Interviewer: The target is a bacterial C_GCAxxG_C_C family protein, with this sequence: MKSFDIEERVNQAVHNFESGYNCAQSVFLAYSDVFELDLELAKKMSVSFGGGVGRMREVCGTVNAMAMLAGFKYPVFDPLDQEARARNYGMVQKMAALFKEKHGTIICRSLLPPEETSTNPSPSARTQQYYAKRPCGKYVKEAARIAGHMLKGELE

The starting minibinder is: DVELIRRTIEHIVQQDGDEADEIMPYLMSVKYALENGFDDEENYEYIQELYDKVDDEIKKLESKSEKERTDNDKELLELLKKLREVLKKYLQ

Modelled complex:
Amino acid sequence: MKSFDIEERVNQAVHNFESGYNCAQSVFLAYSDVFELDLELAKKMSVSFGGGVGRMREVCGTVNAMAMLAGFKYPVFDPLDQEARARNYGMVQKMAALFKEKHGTIICRSLLPPEETSTNPSPSARTQQYYAKRPCGKYVKEAARIAGHMLKGELE
Amino acid sequence: DVELIRRTIEHIVQQDGDEADEIMPYLMSVKYALENGFDDEENYEYIQELYDKVDDEIKKLESKSEKERTDNDKELLELLKKLREVLKKYLQ
């Protein structure tokens, strides 16, 4: 795992969101090179979690990205290794709790203004109105920071 | 002007508090318009909203004592004052 500065990665995640990446990609791609993960693979793994899992407005894409990153710090290689799985699940729950403490929920439709919760698979256009009405930059910021602390072993 | 907004976003990201989190959507919206042209008839409304929120954040940062201000607070305050002047020109 490469050395990194958390706040640099948080800034990169927010920049990814500005650049048009969905909330899940924004967080996950900010850390993918820390694990020398192929960029195209990282994009494929993360894209479907945008919009609260494919715009279903379920679990926030940034929270899903934190969970994906936890798999790199707390992997489970043996499906029968219950302790490894418990460590992974415990860390995911801890990160979700920190996010929820700040923002009240981990559910996309509850984190957005009601008018911004369409489930149509067609993505919203990135426009002035989109950016002005979407609070997701702060969720990207928070999740990227929590994930950074997790990857440094600081949440243990 | 775009670079000024980009730097402001970098420093706002490091701020704690609801006011800073409220300003970021408008920073992104106006940055988008400056990068891509003003195609939205509502652009001046977004510039006015950003101006008001920038002004409010300046007042918040200025209400801190010198000892309470972090280095990030000081840098952000300078950026916001410059941004306020730039936005004022678009509103004339």

Designer: Every structure and change in binding here is a computed prediction, not a measurement.

Interviewer: Is binding worse or better with the binder's Tyr32 to Phe?

Designer: Better, by prediction, so this mutant becomes the running best. On helix 2, Phe still rests against target Arg126, Thr127, Gln128 and Tyr131, but lacks the hydroxyl that bonds to Arg126's backbone. The ring seems to be what matters.

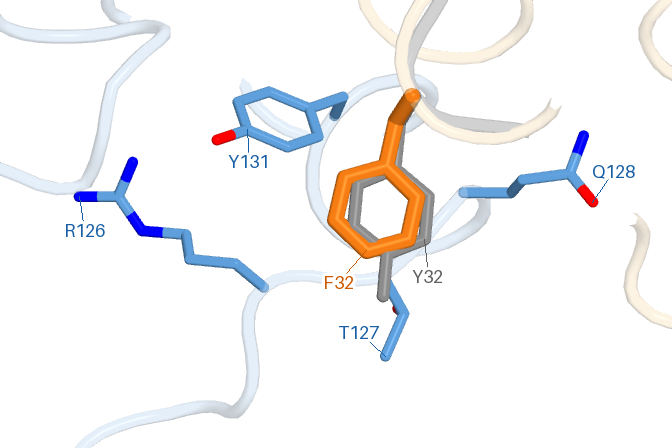
Tyr32 to Phe by target Arg126 and Tyr131, with the old side chain gray, the new orange and target residues blue. Throughout, dashed lines are the polar contacts of just the one model drawn; the text goes by what most predictions agree on, which may be fewer bonds.

Interviewer: Does a mutant with Pro25 to Asn and Ser29 to Ala outperform the running best?

Designer: It is predicted to, and both substitutions carry forward. Position 25 keeps touching target Ala132, while position 29 gives up target Tyr131 and a hydrogen bond to Gln128's backbone. Removing proline and adding alanine may steady helix 2, but neither can take the credit alone.

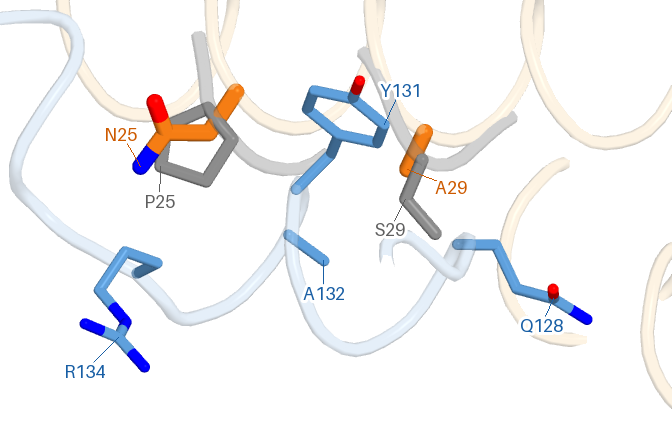
Pro25 to Asn and Ser29 to Ala near target Gln128, Tyr131 and Ala132.

Interviewer: Could Asn25 to Tyr with Tyr26 to Phe cost the binder some grip?

Designer: No, the modelled grip stays about the same, and neither is kept. Both positions still meet target Ala132, and Tyr25 also reaches target Pro135 and Lys138, without evident net benefit.

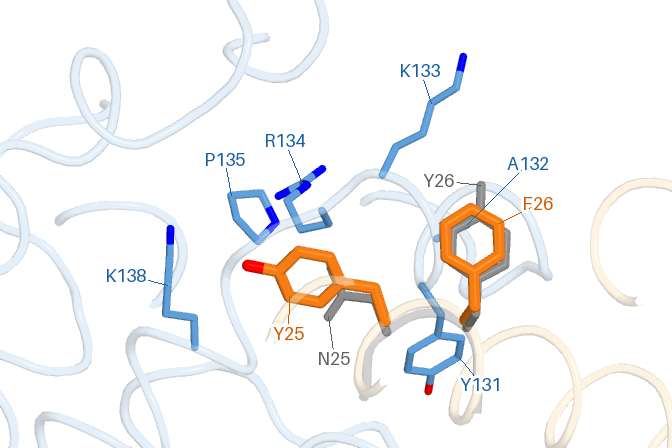
Asn25 to Tyr and Tyr26 to Phe beside target Ala132, Pro135 and Lys138.

Interviewer: What verdict would you give Asp21 to Leu with Ala33 to Pro?

Designer: Unfavourable; predicted binding falls steeply. In the running best, Asp21 forms a salt bridge with target Lys141, and Ala33 touches target Gln128. The mutant cannot be placed reliably, so its contacts are unknown. Losing the charge, distorting helix 2 with proline, or both could be responsible.

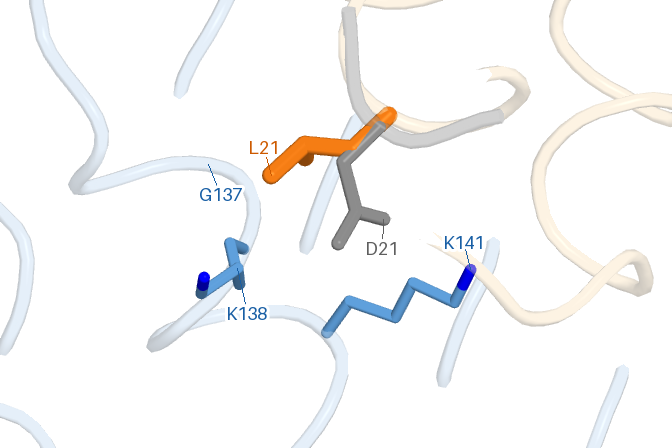
Asp21 to Leu by target Gly137, Lys138 and Lys141.

Interviewer: Is binding worse or better with Gln14 to Phe?

Designer: Worse, in the model. Gln14, on helix 1, lies against target Glu7, and Phe keeps that contact and adds target Asn11. A greasy ring may suit these polar neighbours poorly.

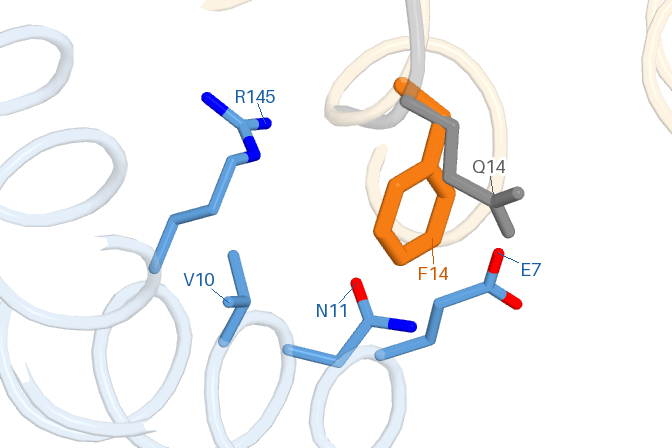
Gln14 to Phe near target Glu7 and Asn11.

Interviewer: Is it correct that Val13 to Trp outperforms the running best?

Designer: No, it is predicted to underperform badly. Val13 nestles against target Val14 and Lys141, its backbone hydrogen bonding to Lys141 and Arg145. Trp meets target Glu7, Val10 and Asn11 instead, losing Val14 and the Arg145 bond. It is probably too large for valine's spot.

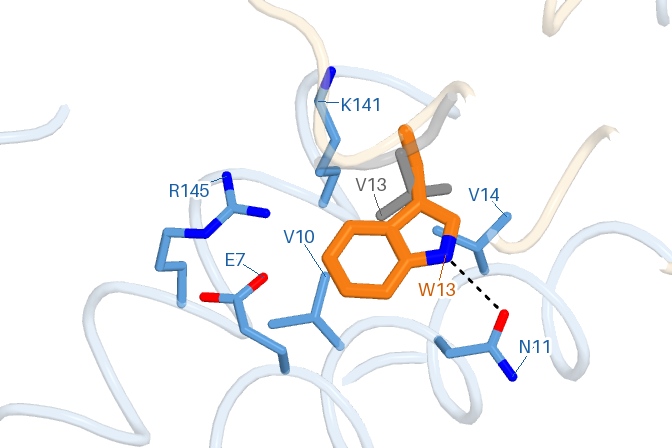
Val13 to Trp among target Asn11, Val14, Lys141 and Arg145.

Interviewer: Could Glu10 to Thr loosen the grip?

Designer: No, the expected grip is much as before, so Glu stays. On helix 1, Glu leans on target Asn11, whereas Thr makes a backbone hydrogen bond to it, apparently an even trade.

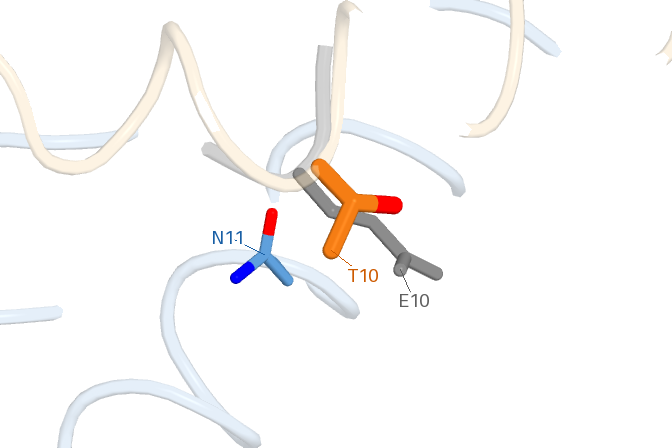
Glu10 to Thr beside target Asn11.

Interviewer: What is your verdict on Ile12 to Gln?

Designer: Unfavourable; computed binding drops sharply. Either residue only grazes target Lys141, so direct contacts don't explain it. Ile may help hold helix 1 within the binder's fold, which would fit binder Gln14 and Met24 losing touch with target Glu7 and Lys138, respectively.

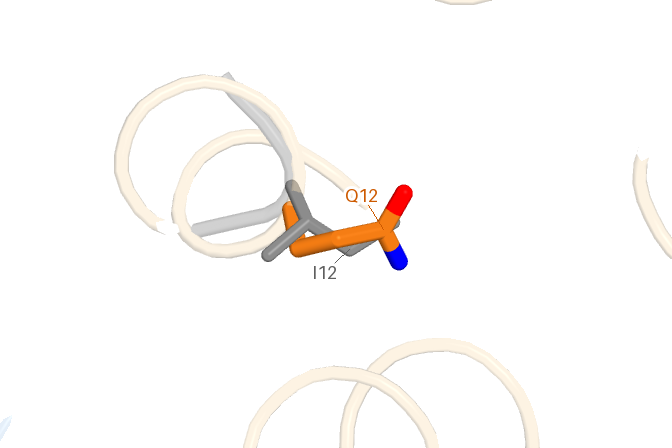
Ile12 to Gln, with no target residue near enough to draw.

Interviewer: Does Val13 to Arg make binding worse or better?

Designer: Far worse, by prediction. Arg gains a salt bridge to target Glu7 and a hydrogen bond to Asn11, but leaves Val14 and brings its positive charge near target Arg145, whose bond to the binder's backbone disappears. As with Trp, new contacts don't seem to replace a compact fit.

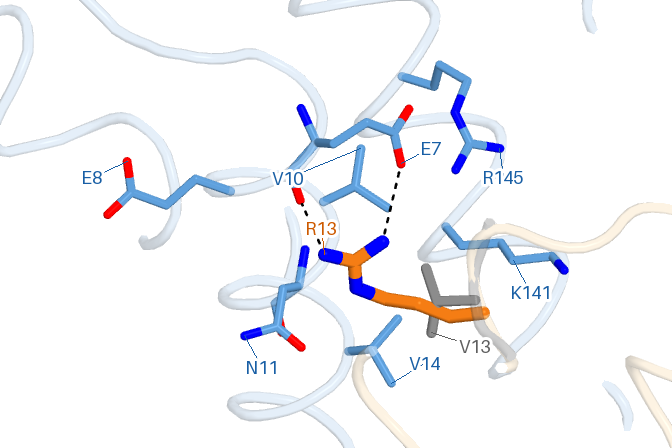
Val13 to Arg among target Glu7, Asn11, Val14 and Arg145.

Interviewer: Would you say Ile9 to Lys outperforms the running best?

Designer: No, predicted performance is on par, and Ile stays. It only brushes target Asn11, Val14 and Glu18 from helix 1, while Lys forms a salt bridge with Glu18. Binder Lys31 loses its packing against that same glutamate, perhaps offsetting the gain.

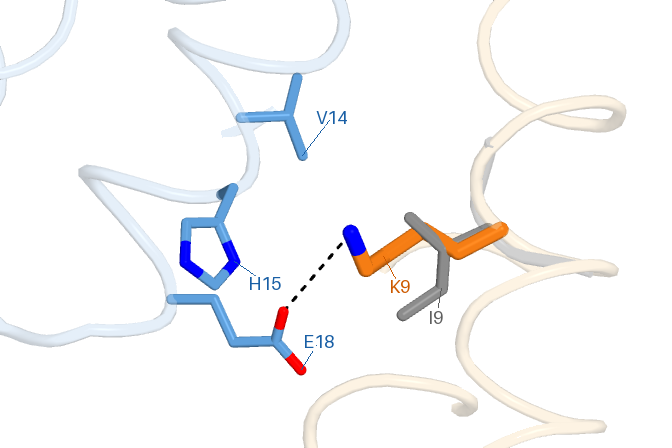
Ile9 to Lys near target Val14, His15 and Glu18.

Interviewer: Could Ala29 to Trp cost some grip?

Designer: Yes, the modelled grip loosens greatly. Ala29 sits against target Gln128 and Ala132. Trp trades Ala132 for target Tyr131, and binder Asn25 and Tyr26 lose Ala132 too, suggesting that its bulk wedges this part of helix 2 away.

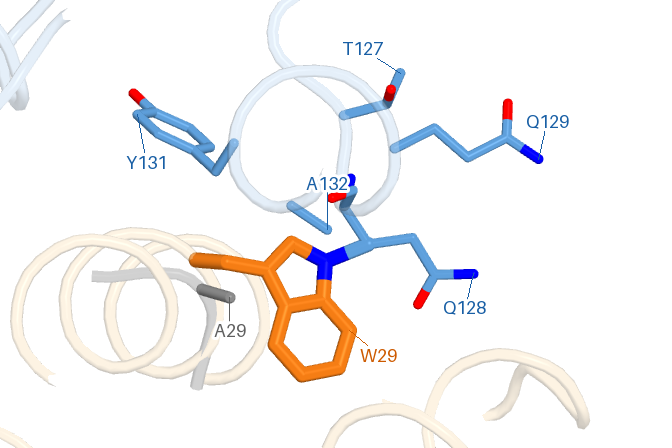
Ala29 to Trp by target Gln128, Tyr131 and Ala132.

Interviewer: How would you judge Tyr46 to Ile?

Designer: Neutral; predicted binding is flat, and the running best stands. From helix 3, Tyr touches target Gln128, Gln129 and Ala132 and bonds to Gln129's backbone. Ile retains only Gln128, but binder Glu42 gains a hydrogen bond to Gln129, which may compensate.

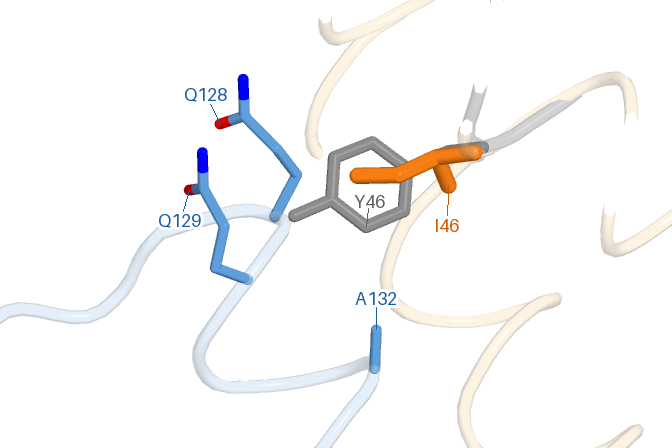
Tyr46 to Ile near target Gln128, Gln129 and Ala132.

Interviewer: Is binding worse or better with Asp21 to Lys?

Designer: Much worse in the prediction, which finds no dependable bound arrangement. Asp sits by target Lys138 and pairs with Lys141, so a positive charge there is probably repelled.

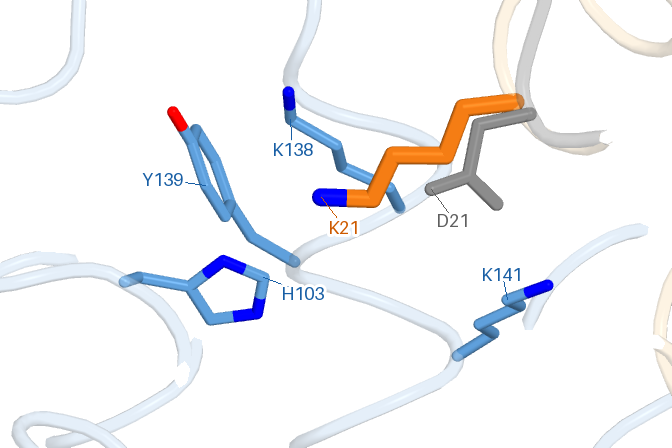
Asp21 to Lys, overlaid on the earlier design's pose, by target Lys138 and Lys141.

Interviewer: Does Tyr46 to Asn outperform the running best?

Designer: Yes, it is predicted to, and it becomes the running best. Asn only skims target Gln128 and Ala132, but hydrogen bonds appear elsewhere: binder Asp40 to target Gln128, and binder Glu42 and Asn25 to the backbones of target Gln129 and Arg134, respectively. Asn may let its neighbours settle closer, though shrinking the side chain seems insufficient, since Ile brings no gain.

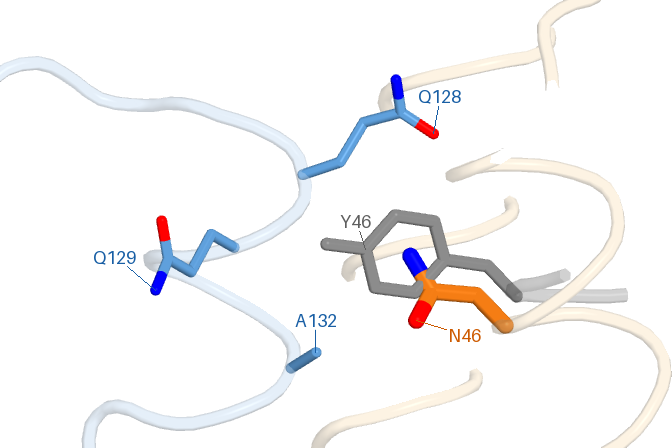
Tyr46 to Asn near target Gln128, Gln129 and Ala132.

Interviewer: Could Asp21 to Glu weaken the hold on the target?

Designer: Yes, the expected hold weakens a great deal. Glu keeps the charge and still touches target Lys138, but the Lys141 salt bridge goes, as does binder Asn25's bond to target Arg134. One extra methylene apparently misplaces the carboxylate.

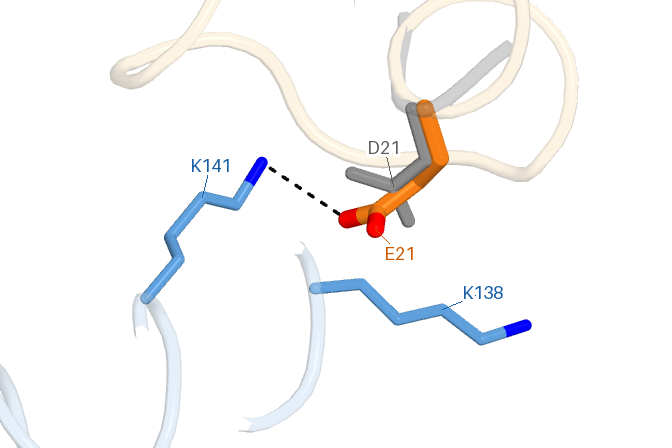
Asp21 to Glu beside target Lys138 and Lys141.

Interviewer: What verdict would you give Val13 to Trp with Phe38 to Thr?

Designer: Unfavourable; computed binding goes far down. Trp again loses target Val14 and the backbone bond to Arg145, while Thr, in a binder loop, gives up most of Phe's contact with target Gln128. Trp's earlier showing alone suggests it could account for the drop, leaving Thr's effect unknown.

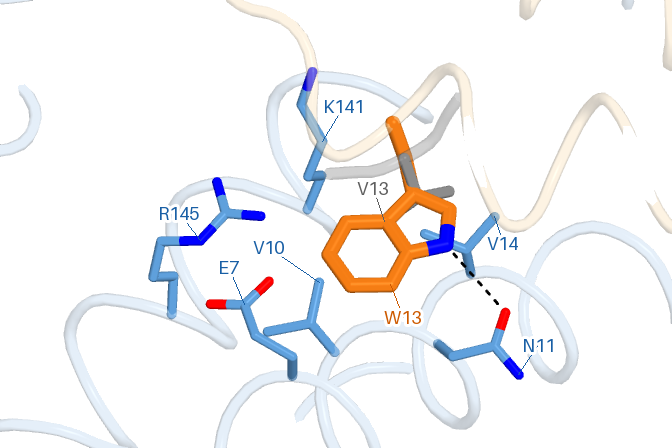
Val13 to Trp among target Glu7, Val14, Lys141 and Arg145.

Interviewer: Which design comes out best overall?

Designer: The one carrying Pro25 to Asn, Ser29 to Ala, Tyr32 to Phe and Tyr46 to Asn. It is predicted to bind far better than the start, with a confidently modelled interface. Its sequence is: DVELIRRTIEHIVQQDGDEADEIMNYLMAVKFALENGFDDEENYENIQELYDKVDDEIKKLESKSEKERTDNDKELLELLKKLREVLKKYLQ

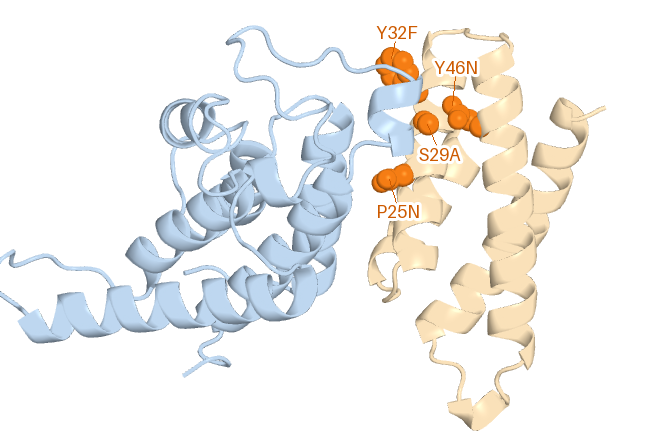
The final complex, with the target pale blue, the binder pale orange and side chains that differ from the start as orange spheres.

Interviewer: What does this target want from a binder?

Designer: The predictions favour two closely fitted anchors. One is a compact hydrophobic valine at binder position 13, against target Val14, with its backbone bonded to Lys141 and Arg145. The other is aspartate at 21, paired with target Lys141, where length appears to matter as well as charge.

Along the target stretch from Arg126 to Arg134, they favour Phe at binder position 32, a small Ala at 29 together with Asn at 25, and Asn at 46, with nearby binder residues supplying hydrogen bonds. They also favour keeping Ile12, though it hardly meets the target, and polar Gln14, while positions 9 and 10 tolerate the substitutions tried.

They argue against bulky side chains at 13 or 29, an aromatic ring at 14, and lengthening the acid at 21 or reversing its charge. Extra contacts alone are no sign of better predicted binding, especially when they displace a snug existing fit.